Tuning a nanobody against a PA14 domain protein

The target is a PA14 domain-containing protein from Albimonas.

Target sequence: MRRQVAAALLALGAVWASGAWTEAAAEVLTRADPQPEGLKPGLEVRYVYPPDVRFLNQIDGLKGNAQLGEPLVGFDYPDTAPGQKALTSQAAEKVAAYIKGYIHFEKAGKWKVRLQSNDGVRLHIGGVNVYEHDGRHGCMTMGWKDEYEVPEPGWYELEATWFQRLSTSCLLMEWAGPGEDFDWTPNEAFGH

Starting nanobody, numbered sequentially along the chain: QVQLQESGGGLVQPGGSLTLSCAASGYDFDLYTTGWFRQAPGKENEGVAAISSSGKRTTYADSVKGRFTISRDNAKDTVYLRMNSLKPEDTAIYYCASWRGNRFTPGTYAYWGQGTQVTVSS

Here is the predicted structure of the unmutated complex.
């Protein structure tokens, strides 16, 4: 269970009647200000090709060396075949990516997000770390981390750091709007 | 073991209707896009319709828009293709497939069924 309801126990019936249970307020995503205009489809990506990445902290210091790649269409890269290049990079293995751009939420309210990744990934939206699955692993999800408040519809800044070491790779995103089931985050939701 | 099993094919006259079903097992169906594809003799496999993992989004080939309806029931791990106003050019083997992601084109690791024949002729 990803959310907890805090309970006040005591003084039996009287305390219970006056002690409203308060869930922790959902962390609020910061809407981009000013709102971007003239965005191109997809996400900007920059790559480095370090020889032995196993954890995200090993590439956090390499961002300044990263070179611009072809934009991503979104988070819509299922498992590669053997020899297939990772994302839009020039290599099938030993790839690290720094992804940036914007994500559009069409309505306000509490949203959930999750990624499927191979290997590790970290995602920030609107200044908040909304998903992280570090280390080496196959194409899988950790589920969602929490609910996040989108105060207004519009574009929110998005940053992600991702790496892949050997064999195959993937990077996919799902979201769930207020009261909705998870579904794929549409590629049209992204801009840069 | 992953399985996709199509059913509901058959012979029908022009203007008739059929409903195809695709029963899925052995994987988390709710995490997959699922679609219908068809291959007529001597032609390439073409996309017919696809539906997102929750069913929120659908797409159709231009040639079937307004005549075919895709739907899914995640409680039954089944996807359906209701085909109305069938034409001889709809004659094909129909396959269902499941894959991850937004695209309405299967990737390398898509799961495929074995197909069901639909024949539209007088």
């Amino acid at each position: 269970m990803r959310r907890q309801v805090a309970a006040a126990l005591l003084a039996l019936g009287a305390v219970w009647a006056s002690g409203a249970w308060t869930e922790a307020a959902a962390e609020v995503l910061t809407r981009a200000d000013p709102q971007p205009e003239g965005l191109k489809p997809g996400l900007e990506v920059r790559y480095v090709y370090p020889p032995d990445v196993r954890f995200l902290n090993q590439i956090d210091g390499l961002k300044g060396n990263a070179q611009l790649g072809e934009p991503l269409v979104g988070f819509d890269y299922p498992d590669t075949a053997p020899g297939q290049k990772a994302l839009t990079s020039q290599a099938a293995e030993k790839v690290a990516a720094y992804i940036k751009g914007y994500i559009h939420f069409e309505k306000a309210g509490k949203w959930k997000v999750r990624l499927q990744s191979n290997d590790g990934v970290r995602l920030h939206i609107g200044g908040v770390n909304v998903y992280e699955h570090d280390g080496r692993h196959g194409c899988m999800t950790m589920g969602w981390k929490d609910e996040y408040e989108v105060p207004e519809p519009g574009w929110y800044e998005l940053e992600a750091t991702w790496f892949q070491r050997l064999s195959t790779s993937c990077l996919l995103m799902e979201w769930a709007g207020p009261g909705e089931d998870f579904d794929w985050t549409p590629n049209e939701a992204f801009g840069h | 073991q992953v399985q996709l099993q199509e059913s509901g094919g058959g012979l029908v006259q022009p203007g008739g209707s059929l409903t195809l079903s695709c029963a899925a097992s052995g994987y988390d169906f709710d995490l997959y896009t699922t679609g219908w594809f068809r291959q007529a003799p001597g032609k390439e496999n073409e996309g017919v319709a696809a539906i997102s993992s929750s069913g929120k989004r659908t797409t159709y080939a231009d040639s079937v828009k307004g005549r075919f309806t895709i739907s899914r029931d995640n409680a039954k791990d089944t996807v359906y293709l209701r085909m109305n106003s069938l034409k001889p050019e709809d004659t094909a083997i129909y396959y269902c497939a499941s894959w991850r992601g937004n695209r309405f084109t299967p990737g390398t690791y898509a799961y495929w069924g074995q197909g069901t024949q639909v024949t539209v002729s007088s």

The structures and binding effects described here may be plausible, but all are computed and none is measured.

The first step looks at S54->N in the binder's CDR2 and R103->I in its CDR3. The predicted call is sharply reduced binding. In the starting design, S54 hydrogen bonds to the target's D183, and R103 forms a salt bridge with the target's D76. Isoleucine cannot pair with an acid, and asparagine needs more room than serine. The variant has no reliable placement on the target, and either change could be responsible.

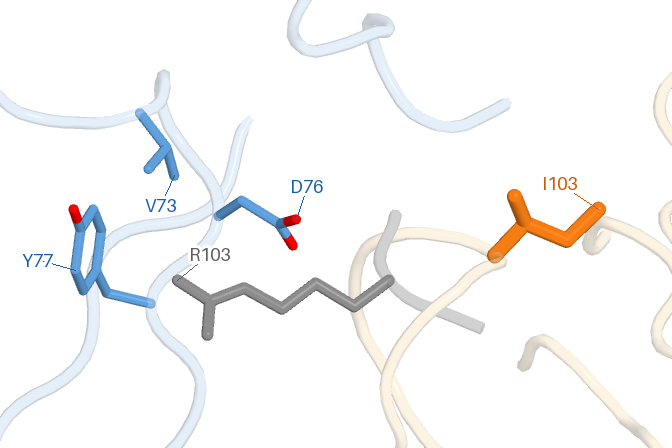
R103->I, overlaid on the earlier pose near V73, D76 and Y77, with the old side chain gray, the new one orange and target residues blue. The close-ups each come from a single predicted structure, whose polar contacts are dashed; the text follows the consensus of the predictions, so the two can differ.

After Y32->Q in CDR1 and R57->W in CDR2, the binder is expected to lose affinity relative to the running best, still the starting design. Y32 only grazes the target's W184, and R57 has no lasting contact. Yet the variant fails to settle into a clear pose, which those sparse contacts do not explain.

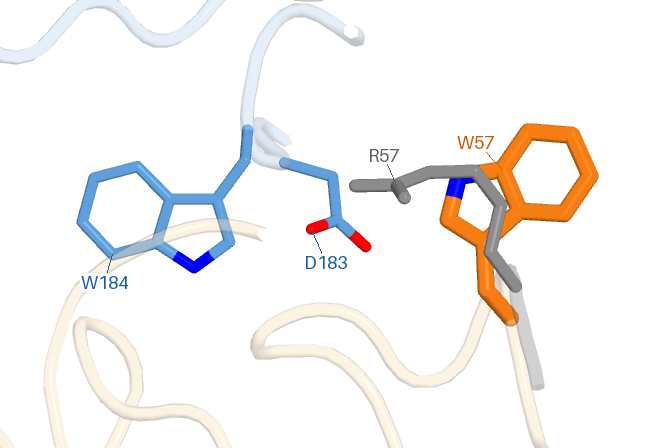
R57->W, with target residues D183 and W184.

The bottom line on R100->E with R103->G, both in CDR3, is much poorer predicted binding. R100 hydrogen bonds to the target's Q116 and lies against its L172 and W184, using both the polar tip and the long stem of arginine. Glutamate reverses that charge, while glycine removes the bridge to the target's D76. No dependable pose emerges, plausibly because this acid-rich site suits the two arginines.

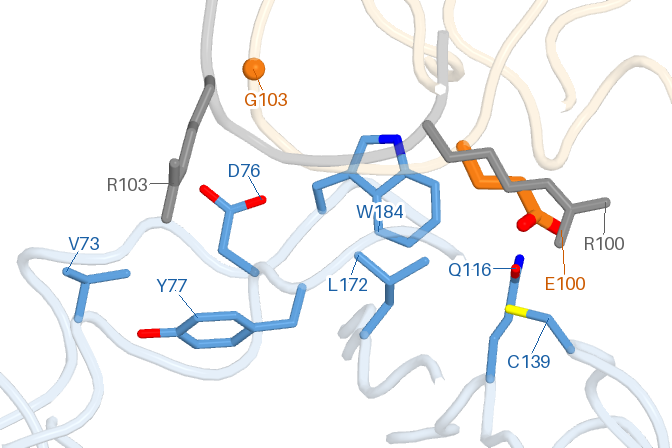
R100->E and R103->G, with target residues including D76, Q116, L172 and W184.

With S54->A alone, modelled target binding is enhanced. Alanine gives up the serine hydroxyl's hydrogen bond to the target's D183, but keeps the backbone bond and still nestles against that residue. The binder's G55 and K56 gain backbone bonds to D183 too, though its N102 loses touch with the target's P186. The smaller side chain seems to let the loop close around the aspartate. This variant becomes the running best.

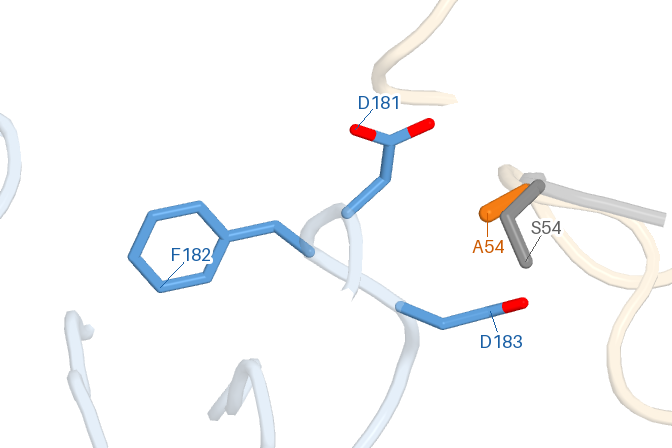
S54->A beside target residues D181, F182 and D183.

All told, the variant with K56->E in CDR2 and R100->H in CDR3 is predicted to bind far more weakly. K56 forms a salt bridge with the target's E180 and sits against its D183, so glutamate would put an acid beside two others. Histidine probably lacks the reach of R100, which now extends to the backbone of the target's C139. The pose is uncertain, and the two effects cannot be separated.

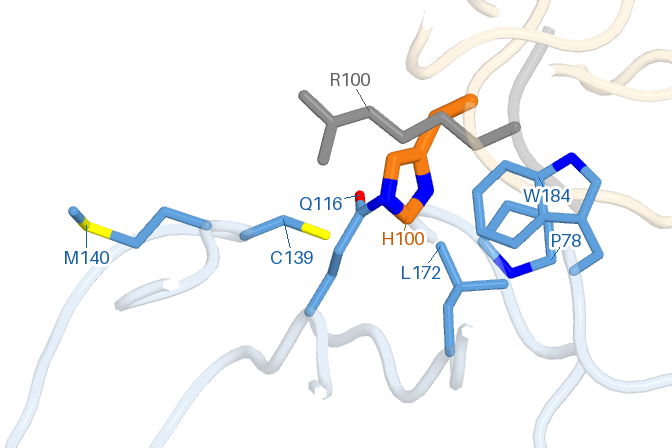
R100->H, overlaid on the earlier pose near target residues Q116, C139, L172 and W184.

Were the binder to take on S52->D in CDR2 and N102->Q in CDR3, the expected result would be a large loss of binding. S52 hydrogen bonds to the target's D183, which an aspartate would tend to repel. N102 rests against the target's W184 and bonds to the backbone of its T185, a spacing that the longer glutamine may overshoot. No convincing complex is available to test either idea.

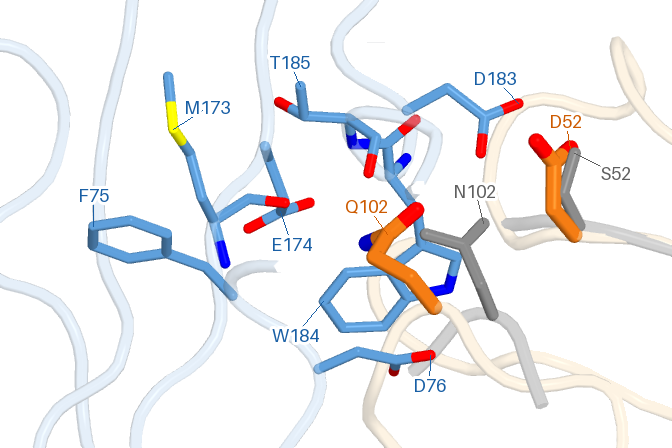
N102->Q and S52->D, overlaid on the earlier pose near target residues D76, D183, W184 and T185.

Next come G55->D in CDR2 and N102->K in CDR3, and the predicted call is greatly reduced binding. G55 offers its backbone to the target's D183, and aspartate adds both bulk and like charge there. Lysine replaces the short amide that N102 presents to the target's T185. The variant's position on the target is left unresolved.

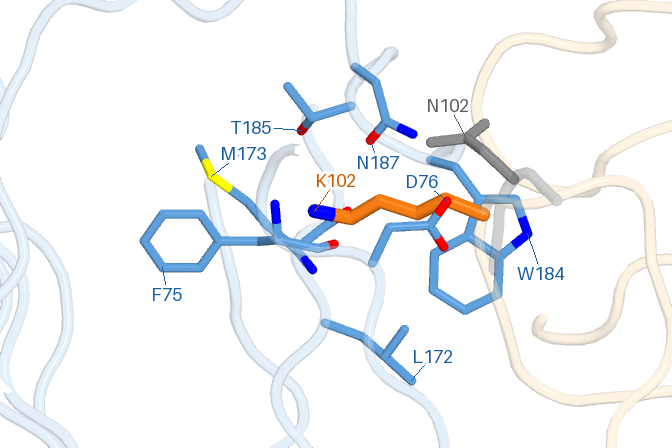
N102->K, overlaid on the earlier pose near target residues D76, W184, T185 and N187.

After S53->R in CDR2 and T108->G in CDR3, the binder is expected to fall far below the running best in affinity. S53 bonds to the target's D183 through both backbone and side chain and sits against its W184, whereas T108 merely brushes the target's Q84. Arginine might be too long for that spot despite the nearby acids, but with two changes and no trustworthy pose, this is a guess.

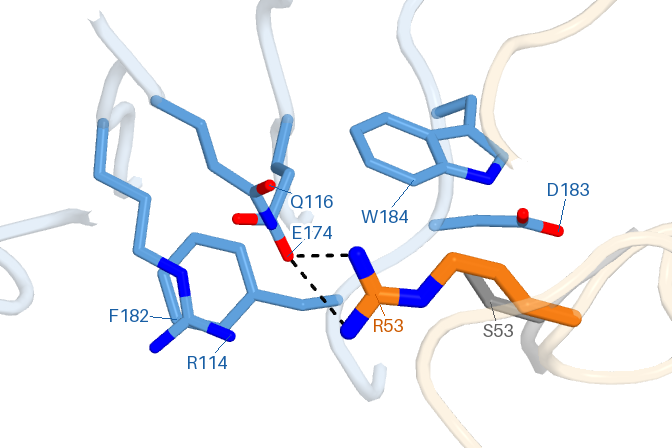
S53->R among target residues including E174, D183 and W184.

The bottom line on T108->P alone is that predicted binding is about the same. The faint contact with the target's Q84 disappears, as does the backbone bond from the binder's R103 to the target's D76. Position 108 appears to tolerate proline's rigid ring, but the substitution is not kept at this step.

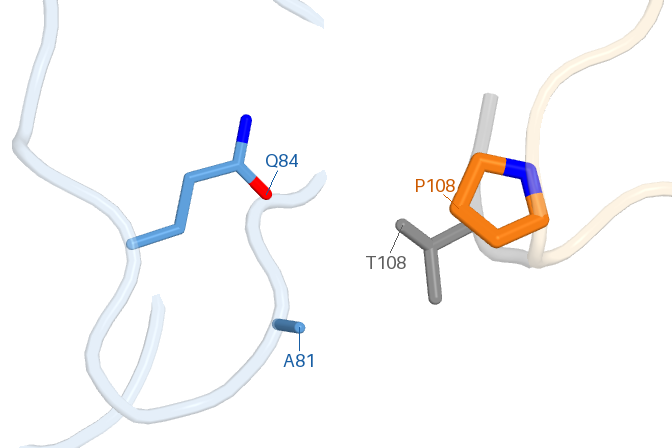
T108->P, with target residues A81 and Q84.

With S53->N in CDR2 and G101->V in CDR3, modelled target binding is greatly diminished. Asparagine trades the serine's bonds to the target's D183 for new ones to its E174 and W184. Valine touches the target's P78, but the backbone bond from G101 to W184 is gone. The binder's T33 also loses W184, and its R100 loses the target's C139 and L172. Those losses suggest a shift at the heart of the interface, which either substitution could cause.

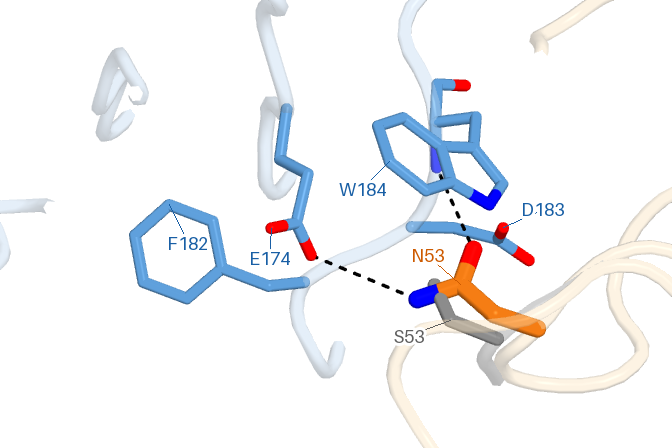
S53->N, with target residues E174, F182, D183 and W184.

All told, the G55->R variant is predicted to bind much more weakly. It has no credible pose, and this time one substitution is responsible. Both an acid and a base have now fared badly here, so charge alone is an unlikely explanation. The CDR2 turn around the target's D183 probably depends on glycine's small size or backbone freedom.

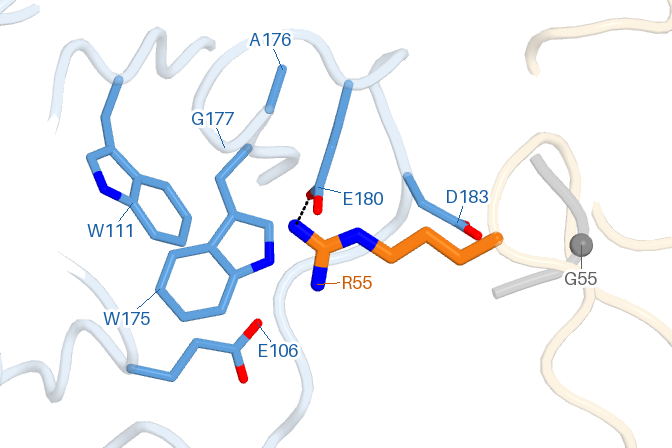
G55->R, with target residues including W175, E180 and D183.

Were the binder to take on T33->I in CDR1 and T108->V in CDR3, the model foresees a steep loss of binding. T33 hydrogen bonds to the target's W184, which isoleucine's side chain cannot do, while T108 hardly meets the target. The pose is undetermined. Since position 108 has already tolerated proline, suspicion falls on T33->I, without proof.

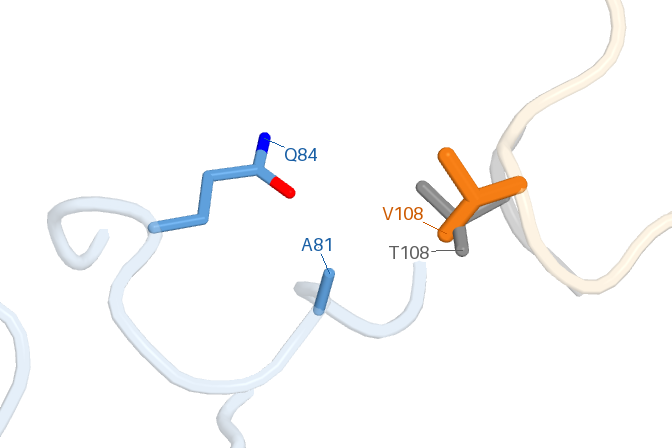
T108->V, overlaid on the earlier pose near target residues A81 and Q84.

The next step tries T33->K alone, and the predicted call is reduced binding. Lysine only skims the target's W184, where threonine made a hydrogen bond. The binder's S53 loses its contact with that tryptophan, and its G55 and R100 each lose a bond, while its N102 gains one to the target's N187. Together with the isoleucine result, this suggests that position 33 needs a short, polar side chain.

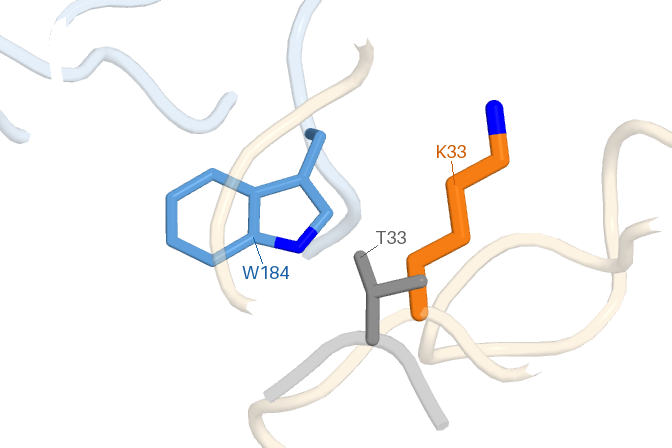
T33->K beside the target's W184.

After L31->F in CDR1 and P106->D in CDR3, the binder is expected to gain affinity over the running best. Leucine only grazes several target residues, whereas phenylalanine lies against the target's R114 and T141, and an aromatic face is a good partner for arginine. Position 106 makes no regular contact before or after. The ring is the visible gain, but the aspartate could act through loop shape, and the binder's G101 and R103 each lose a backbone bond. Both substitutions are carried forward.

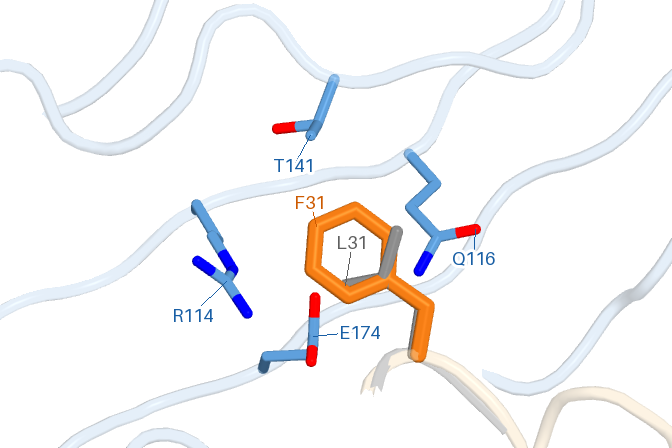
L31->F, with target residues R114, Q116, T141 and E174.

The bottom line on Y32->W in CDR1 with N102->D in CDR3 is poorer predicted binding. Tryptophan loses even the tyrosine's slight contact with the target's W184. Aspartate keeps the backbone bond to the target's D76, but exchanges W184 and T185 for P186 and N187, and puts its charge close to the acids D76 and E188. Repulsion may contribute, although glutamine and lysine also appeared here in losing pairs, so asparagine's particular fit may matter more.

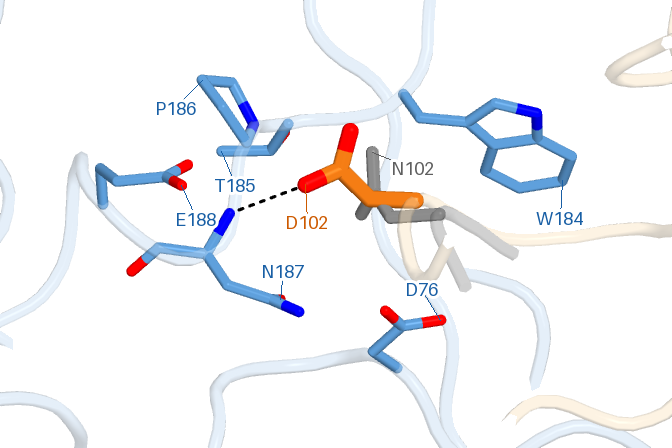
N102->D among target residues including D76, W184, T185 and E188.

With S52->L and S53->Y, both in CDR2, modelled target binding is severely diminished. The larger side chains touch more of the target: leucine meets D183 and W184, and tyrosine bonds to E174 and spreads across F182 to W184. But both serine hydroxyl bonds to D183 vanish, and the binder's F31 comes away from the target's R114 and T141. The added bulk seems to displace useful contacts.

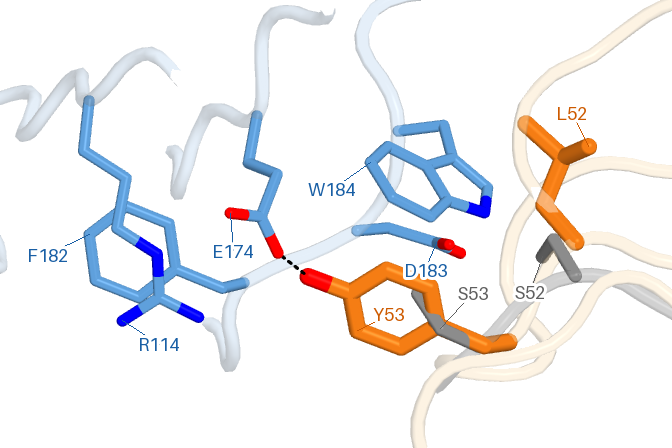
S53->Y and S52->L, with target residues including E174, F182, D183 and W184.

All told, the variant with S53->N in CDR2 and T108->P in CDR3 is predicted to bind more strongly. Asparagine keeps the backbone bond to the target's D183 and adds hydrogen bonds to its E174 and W184, while proline settles against the target's P78. The binder's G55 and Y109 lose contacts. The amide network is an appealing explanation, as proline alone made no difference earlier, but neither change is isolated in this background. In hindsight, G101->V looks the likelier cause of the earlier loss with S53->N. Both new substitutions are kept.

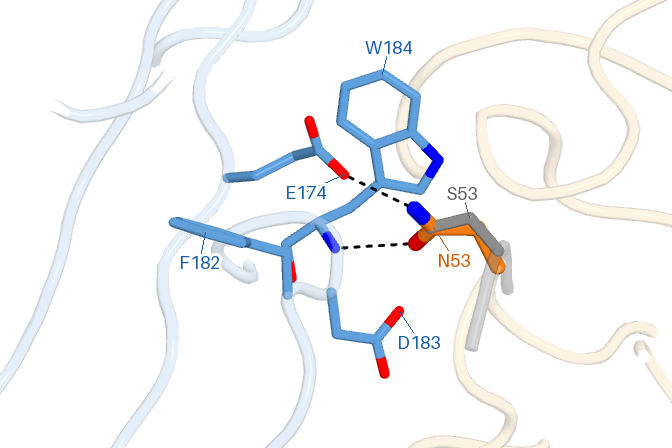
S53->N beside target residues E174, F182, D183 and W184.

This design is the overall best, with far better predicted binding than the start. It carries L31->F, S53->N, S54->A, P106->D and T108->P.

Final sequence: QVQLQESGGGLVQPGGSLTLSCAASGYDFDFYTTGWFRQAPGKENEGVAAISNAGKRTTYADSVKGRFTISRDNAKDTVYLRMNSLKPEDTAIYYCASWRGNRFTDGPYAYWGQGTQVTVSS

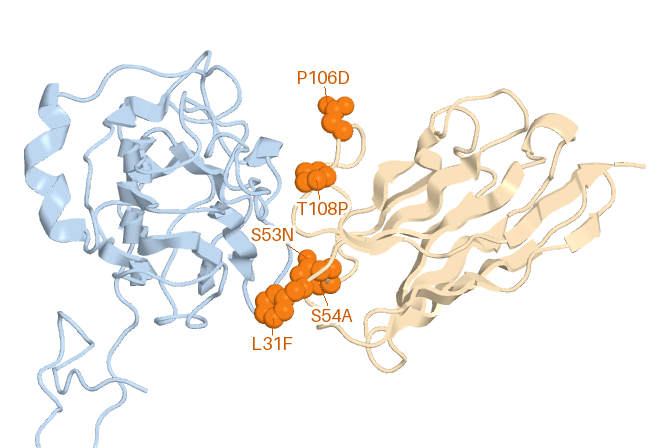
The final complex, with the target pale blue, the binder pale orange and the side chains that differ from the start as orange spheres.

The predictions favor a binder that grips the target's D183 and W184 with compact side chains: threonine at 33, serine at 52, asparagine at 53, alanine at 54 and glycine at 55. Around that core, they favor keeping the binder's K56 and R103 paired with the target's E180 and D76, its R100 stretched along the target's Q116, L172 and W184, and its N102 bonded to the target's T185 backbone. An aromatic ring at 31 against the target's R114 and a proline at 108 against its P78 round out the preferred interface, though each arrived with a partner.

The predictions disfavor bulky side chains at binder positions 52, 53 and 55, losing the hydroxyl at 33 or the glycine at 101, and placing acids opposite the target's own. Much of that evidence comes from paired substitutions, and the clearest single warnings are against arginine at 55 and lysine at 33.